Biochemist: The target is a bacterial PqqD family protein: MKKSEVEKSKINLLDLIPVRNIKWEKKEDGLIILFKPKFEHAFFKKYVLPRLKKPYYKIKLDHVGSFTWELCDGSLRVKEVAKNLKDKFGEDVEPLYDRLALFLKSLEKTHLIFYKRQNK

The starting nanobody, numbered sequentially like the target, is: QVQLVESGGGLVQPGGSLRLSCAASGFTIDYSRMTWVRQAPGKGPEWIAVILGPFAVARTDSTKGRFTISRDNAKNTLYLQMTSLKPEDTALYYCAKVDPDTLEIEYRGPGTQVTVSS

Here is the predicted structure of the unmutated complex.
Amino acid sequence: MKKSEVEKSKINLLDLIPVRNIKWEKKEDGLIILFKPKFEHAFFKKYVLPRLKKPYYKIKLDHVGSFTWELCDGSLRVKEVAKNLKDKFGEDVEPLYDRLALFLKSLEKTHLIFYKRQNK
Amino acid sequence: QVQLVESGGGLVQPGGSLRLSCAASGFTIDYSRMTWVRQAPGKGPEWIAVILGPFAVARTDSTKGRFTISRDNAKNTLYLQMTSLKPEDTALYYCAKVDPDTLEIEYRGPGTQVTVSS
């Protein structure tokens, strides 16, 4: 019953342009690690975070996630990211749009990416 | 309709290893934000590790890298590989499905007991 809301959300997402918004590294094996600060509030980020030994959570991306992350450089719409994923990985990424939408939603909800307007 | 059933717990000596399983039904774990949580007596729930959905895993530093979350999409099953177990890891371990919008637990299983003792 809630399928139409999910499908509408995915359609709106396809026109957005994802942009990386966090420190990251590419490992020797080609996989990406993201470094999410343990605090996002300006007060805690300014006064607490610098006093921590490990001020970041590490988020490990698999090979599909790593490929996707590198494409999120502000040059491609989500629909174009999806096509690159399909071209690279074929049937192994299906159902592609459901998976990609959930991945990007999780990243945006936690401020690891943001979206910009497609005319910029 | 949605059901999560954990298994693989038990008694293990310090330094040992266990692999916990969480069989899911009524939804597809590959699309879902899934977590392992532990509940020790007298303590609040502690989130151990999260699969953020497809393509990404996050975890807390509380286990110092000793625990690894994974999934087998063909079996619709979530795993927690536990190594170098310590007495302080003794707890009820349960898996949970997290609502992607609210980031709160929607469904959880009854859990499996892990006891680390000499």

Structural biologist: All structures and binding outcomes here are computed, not measured.

Biochemist: Does D30S/F55M damage the interface?

Structural biologist: The binder's Asp30, in CDR1, forms a salt bridge with target Arg99. Phe55, in CDR2, makes a backbone hydrogen bond to target Asp62 and rests against Val64, Gly65, Arg99 and Phe103. Binding is predicted to suffer, so the start remains the incumbent. The variant has no reliable placement, perhaps because a charge pair and a ring go together.

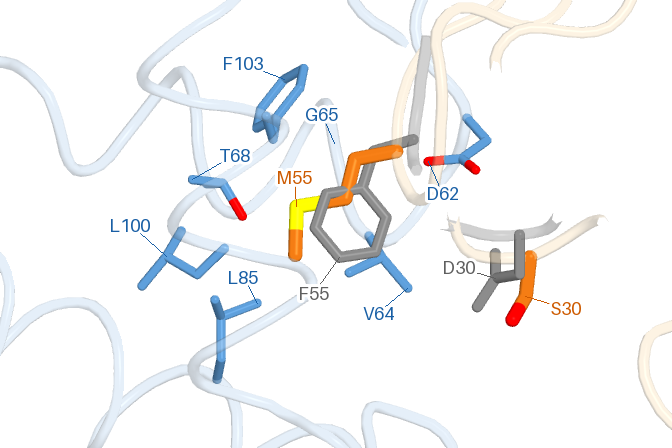
D30S/F55M near target Asp62, Val64 and Phe103, with old side chains gray, new ones orange and target residues blue. These views use one predicted model apiece and draw its polar contacts as dashes; a bond that most other predictions lack is treated as absent in the text.

Biochemist: Is L52T/F55T a weaker or stronger partner?

Structural biologist: This replaces the same ring plus CDR2's Leu52, which touches target Ile59. Weaker, the prediction says. No dependable pose emerges; threonines are probably too small and polar for this hydrophobic surface.

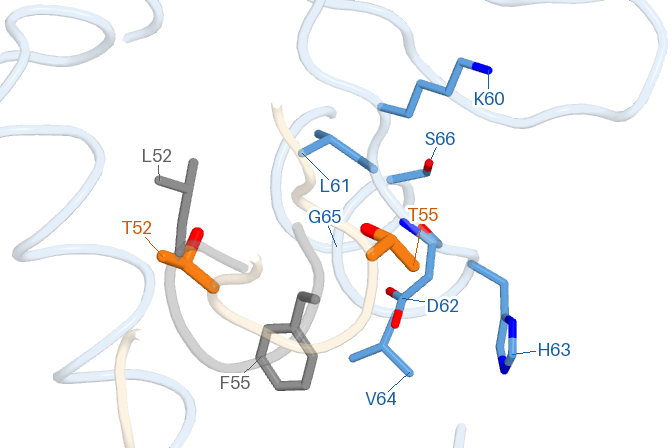
L52T/F55T laid onto the earlier pose, beside target Lys60 through Ser66.

Biochemist: Does V57T/L103G disrupt association?

Structural biologist: CDR2's Val57 pairs backbones with target Lys60, and CDR3's Leu103 leans on target Lys109. Predicted association is about unchanged, and the incumbent stays. Thr57 keeps the backbone bond, while Gly103 makes no lasting contact. Binder Asp101 switches its salt bridge from target Lys105 to Lys109, possibly compensating.

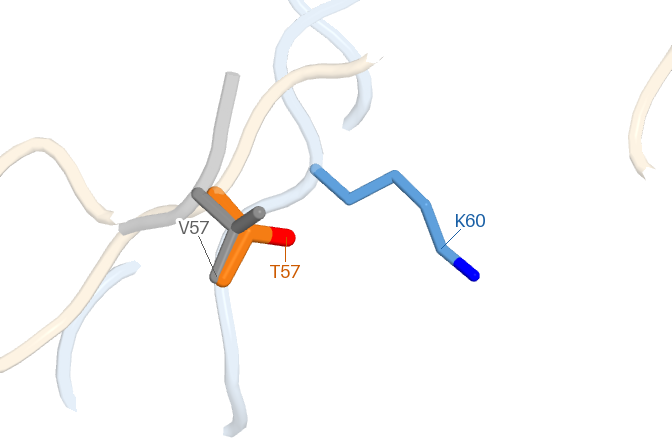
V57T beside target Lys60.

Biochemist: Up, down or flat after L52M/F55W?

Structural biologist: Leu52 meets target Ile59, and Phe55 covers the patch around target Gly65 and Phe103. Predicted binding is up, making this the incumbent. Met52 retains Ile59 and adds a backbone hydrogen bond to target Ser106. Trp55 keeps phenylalanine's contacts and reaches target Leu85 and Leu100. The larger ring plausibly fills the pocket better, though either edit could contribute.

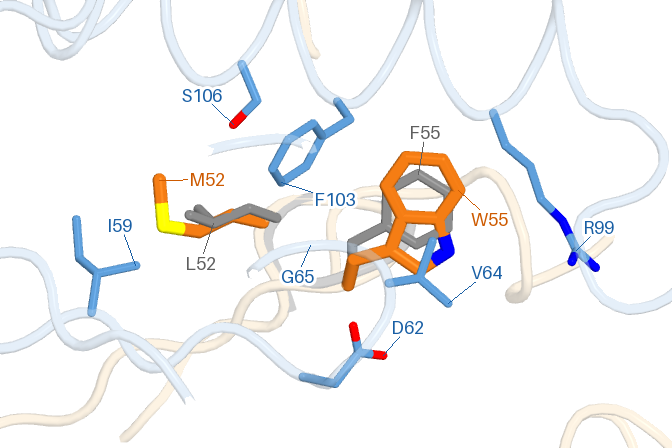
L52M/F55W among target Ile59, Asp62, Phe103 and Ser106.

Biochemist: Would W55F/D101R harm the interface?

Structural biologist: Trp55 fills that pocket, while CDR3's Asp101 pairs with target Lys105 and hydrogen-bonds through the backbone to Lys109. Yes, modelled binding suffers greatly, and the pose becomes uncertain. Besides the smaller ring, arginine probably faces repulsion from those lysines.

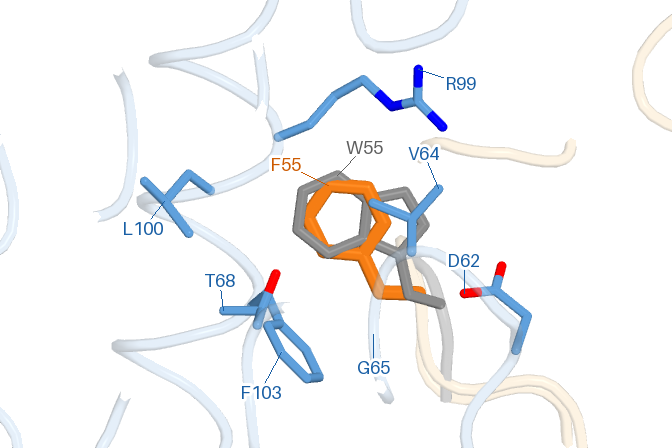
W55F amid target Val64, Leu100 and Phe103.

Biochemist: Is D30Y/D101E weaker or stronger?

Structural biologist: These aspartates pair with target Arg99 and Lys105, respectively. Weaker, by prediction. Tyr30 meets target Leu102, Glu101 only grazes Lys109, and both salt bridges vanish. The binder also shifts, separating its framework Asp61 from target Lys38. Losing those charge pairs is the likely cost.

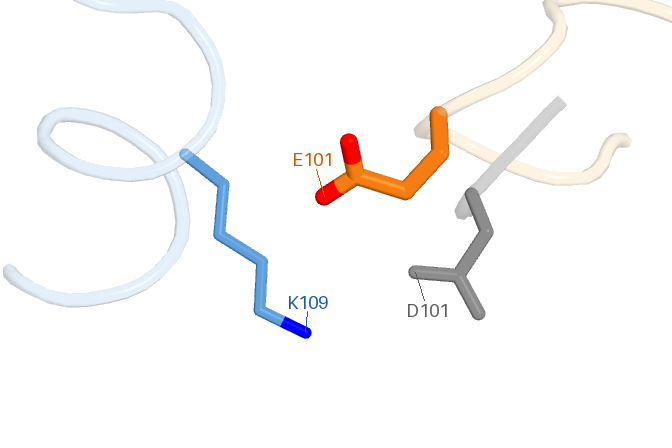
D101E near target Lys109, with the old binder laid onto the new pose.

Biochemist: Does M52V/P54R disturb association?

Structural biologist: Met52 contacts target Ile59 and Ser106; CDR2's Pro54 lies against target Arg99, Leu102 and Phe103. Yes, computed association is badly disrupted. Val52 touches Leu102 and Ser106 but loses Ile59 and the hydrogen bond. Arg54 sits beside Arg99, which probably repels it.

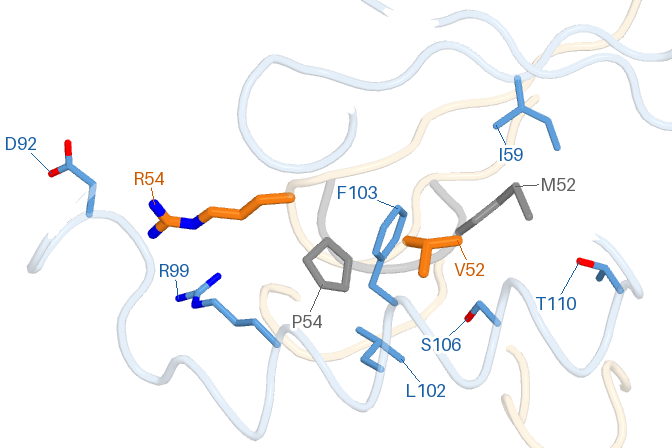
M52V/P54R with target Ile59, Arg99, Leu102 and Ser106.

Biochemist: Which way does W55F/V57T move binding?

Structural biologist: Trp55 reaches target Leu85 and Leu100, and Val57 bonds to target Lys60. Down, in the prediction. Phe55 misses both leucines, Thr57 hardly meets Lys60, and binder Met52 loses its bond to Ser106. Since Thr57 is tolerated in an earlier step, I suspect the smaller ring.

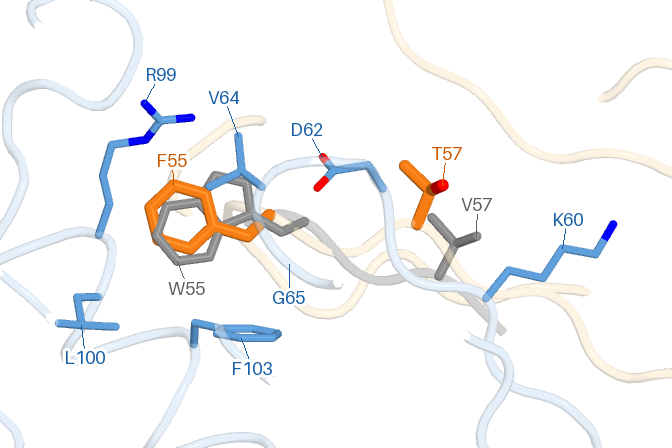
W55F/V57T with target Lys60, Asp62 and Leu100.

Biochemist: Can you tell me whether M52L/A56E does damage?

Structural biologist: Met52 engages target Ile59 and Ser106, while CDR2's Ala56 brushes target Ile59, Lys60, Leu61 and Phe103. Binding is expected to suffer severely. Leu52 merely skims Ser106, and Glu56 presses on Ile59, probably an unfavorable home for a charge.

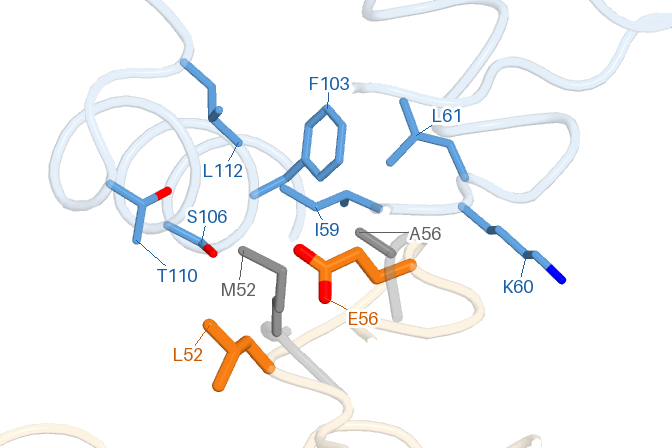
M52L/A56E near target Ile59, Leu61, Phe103 and Ser106.

Biochemist: Does W55F/V57D make a weaker or stronger partner?

Structural biologist: Again, Trp55 occupies the pocket and Val57 pairs with target Lys60. Much weaker, as modelled. Both backbone bonds survive, but Phe55 loses the leucines. This fares worse than W55F/V57T, so aspartate seems poorer than threonine here, perhaps because it suits strand pairing less well.

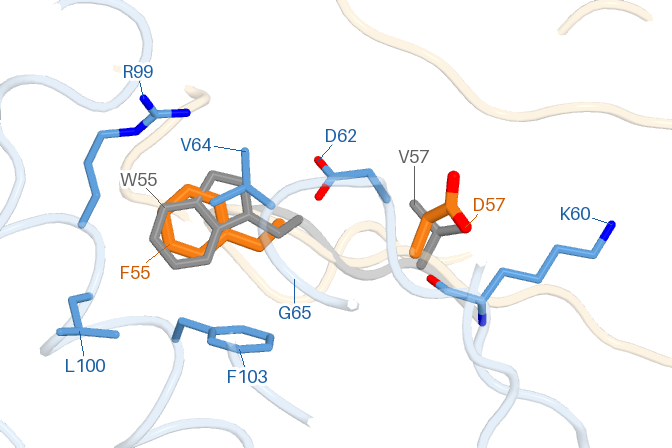
W55F/V57D beside target Lys60, Asp62 and Phe103.

Biochemist: Is association disrupted by V57T/P100L?

Structural biologist: Val57 has that backbone bond, and CDR3's Pro100 scarcely reaches target Lys105 and Lys109. No, predicted association improves, and both edits enter the incumbent. Thr57 preserves the bond, the binder's new Leu100 lies against target Leu102 and Lys105, and its Leu103 settles on target Lys109. The added packing is the likeliest explanation.

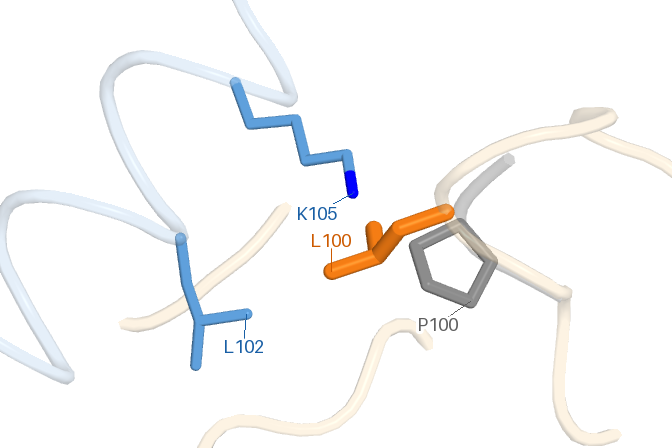
P100L with target Leu102 and Lys105.

Biochemist: And W55Y/D101Y: up, down or flat?

Structural biologist: Trp55 extends to target Leu100, and Asp101 pairs with target Lys105. Predicted binding is sharply down. Tyr55 falls short of that leucine, and Tyr101 touches Lys105 without a salt bridge. Both losses may matter.

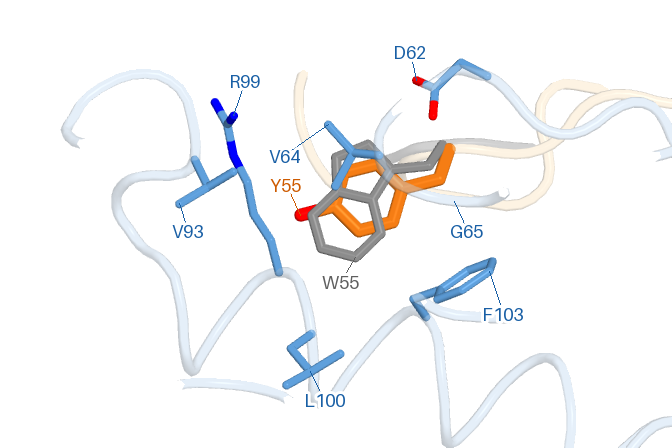
W55Y among target Asp62, Arg99, Leu100 and Phe103.

Biochemist: Does W55I/T57E hurt the interface?

Structural biologist: Trp55 and Thr57 bond to the backbone of target Asp62 and Lys60. Yes, computed binding suffers heavily. With no trustworthy pose, I can only infer that isoleucine underfills the pocket and that glutamate may add to the cost.

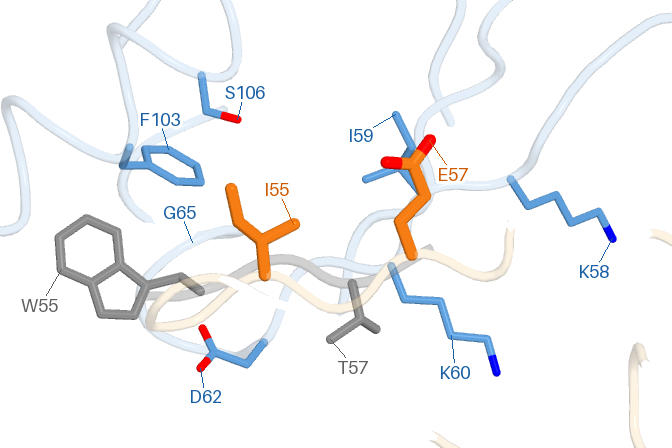
W55I/T57E laid onto the earlier pose, near target Lys60, Asp62 and Phe103.

Biochemist: Stronger or weaker with Y31W/P54I?

Structural biologist: CDR1's Tyr31 contacts target Arg99 and Leu102; Pro54 contacts target Arg99 and Phe103. Far weaker, the prediction suggests. Trp31 trades Arg99 for target Pro95 and Asp98, Ile54 trades Phe103 for Leu102, and binder Leu100 leaves target Lys105. The pose shifts, possibly to accommodate the extra bulk.

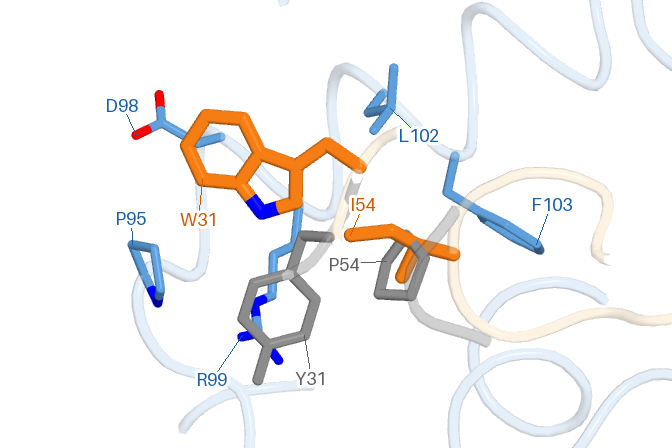
Y31W/P54I with target Pro95, Asp98, Arg99, Leu102 and Phe103.

Biochemist: Does Y31L/L100I interfere with association?

Structural biologist: Tyr31 rests on target Arg99 and Leu102, and binder Leu100 on target Leu102 and Lys105. No, modelled association is promoted, so this becomes the incumbent. Leu31 meets target Asp98 and Arg99, Ile100 adds target Ser106, and binder Pro54 regains Leu102. The fit along this helix seems snugger, though neither edit can be credited alone.

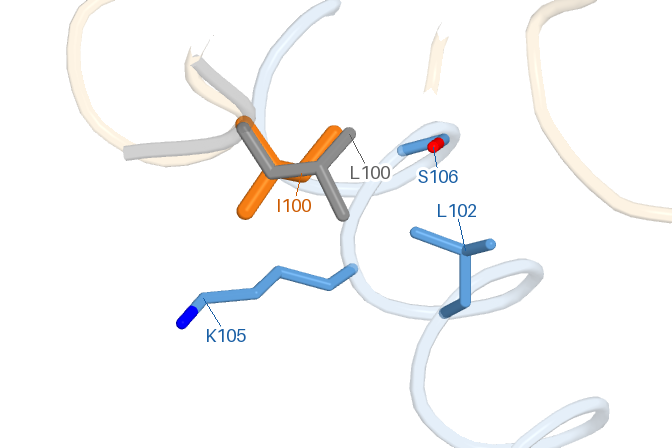
L100I beside target Leu102, Lys105 and Ser106.

Biochemist: Does binding rise, fall or hold after T57K/D101Y?

Structural biologist: Thr57 bonds to target Lys60, and Asp101 pairs with target Lys105. It falls steeply in the prediction. Lys57 keeps the backbone bond, while Tyr101 touches target Met1, Val6 and Lys105 and makes a backbone bond to Lys109. Those contacts apparently cannot offset the lost salt bridge, the added positive charge near Lys60, or both.

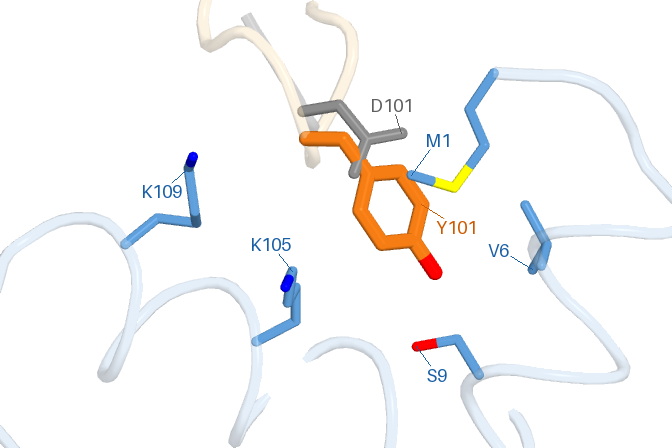
D101Y with target Met1, Val6, Lys105 and Lys109.

Biochemist: Would W55Y/L103P damage the interface?

Structural biologist: Trp55 reaches target Leu85 and Leu100, whereas Leu103 only brushes target Lys109 and Thr110. Yes, expected binding suffers greatly. Tyr55 loses both leucines and Pro103 has no stable contact, although binder Arg33 gains a hydrogen bond to target Ser106. An underfilled pocket is plausible, and proline may also constrain CDR3.

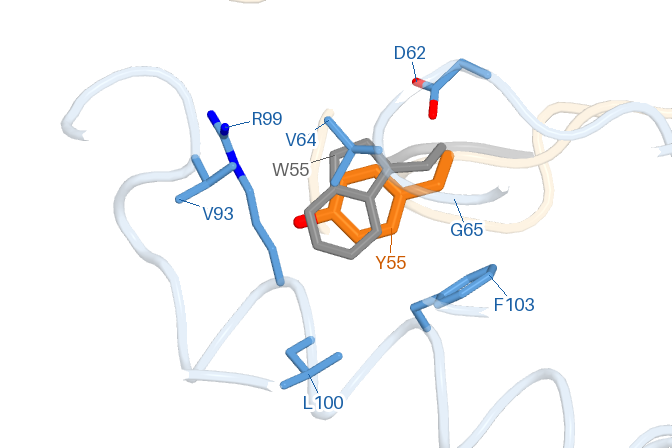
W55Y near target Val64, Gly65, Leu100 and Phe103.

Biochemist: Is S32F/R33S a weaker or stronger partner?

Structural biologist: In CDR1, Ser32 grazes target Leu102, and Arg33 grazes target Ser106 and Thr110. Weaker, as computed. Phe32 still hardly meets Leu102, Ser33 has no steady partner, and binder Leu31 loses target Arg99. These small changes don't clearly explain the result.

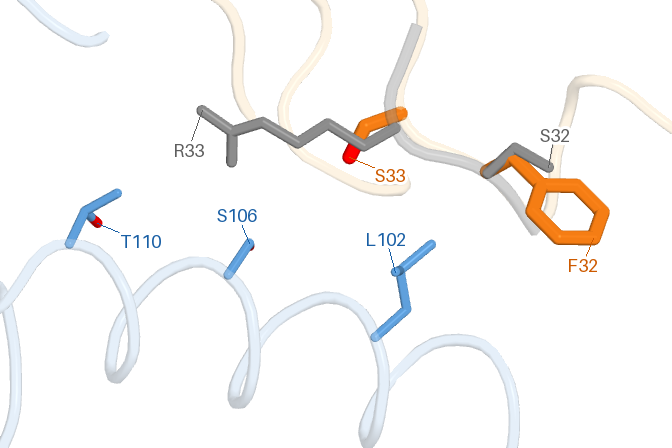
S32F/R33S near target Leu102, Ser106 and Thr110.

Biochemist: Which design comes out best overall?

Structural biologist: The one carrying Y31L/L52M/F55W/V57T/P100I, which has a confidently modelled interface and is predicted to bind far better than the start: QVQLVESGGGLVQPGGSLRLSCAASGFTIDLSRMTWVRQAPGKGPEWIAVIMGPWATARTDSTKGRFTISRDNAKNTLYLQMTSLKPEDTALYYCAKVDIDTLEIEYRGPGTQVTVSS

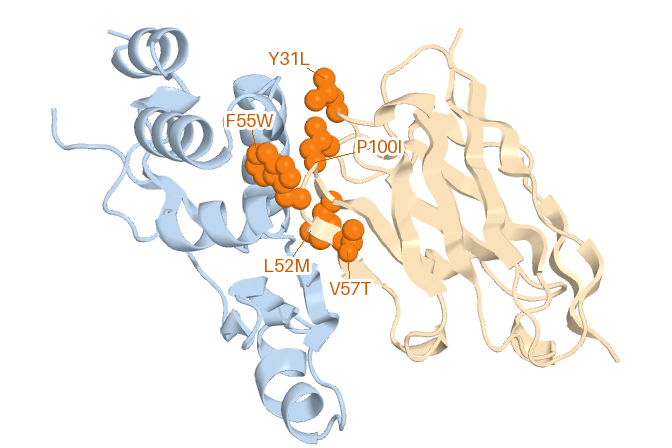
The final complex, with the target pale blue, the binder pale orange and side chains that differ from the start as orange spheres.

Biochemist: So what does this target want from a binder?

Structural biologist: The edits come in pairs, so individual preferences are inferences. The predictions favor a CDR2 anchored by Trp55, filling the target pocket lined by Val64, Leu85, Leu100 and Phe103. Around it, they favor Met52 against target Ile59, compact Pro54 and Ala56, and a neutral, branched threonine or valine at 57, pairing backbones with target Lys60.

Along the target helix from Asp98 to Ser106, they favor aliphatic side chains, the binder's Leu31 and Ile100. Binder Asp30, Asp61 and Asp101 supply negative charges for target Arg99, Lys38 and Lys105. The predictions argue against smaller residues at binder position 55, bulk at 54, charges at 54, 56 or 57, and giving up the aspartate salt bridges, even for more contact.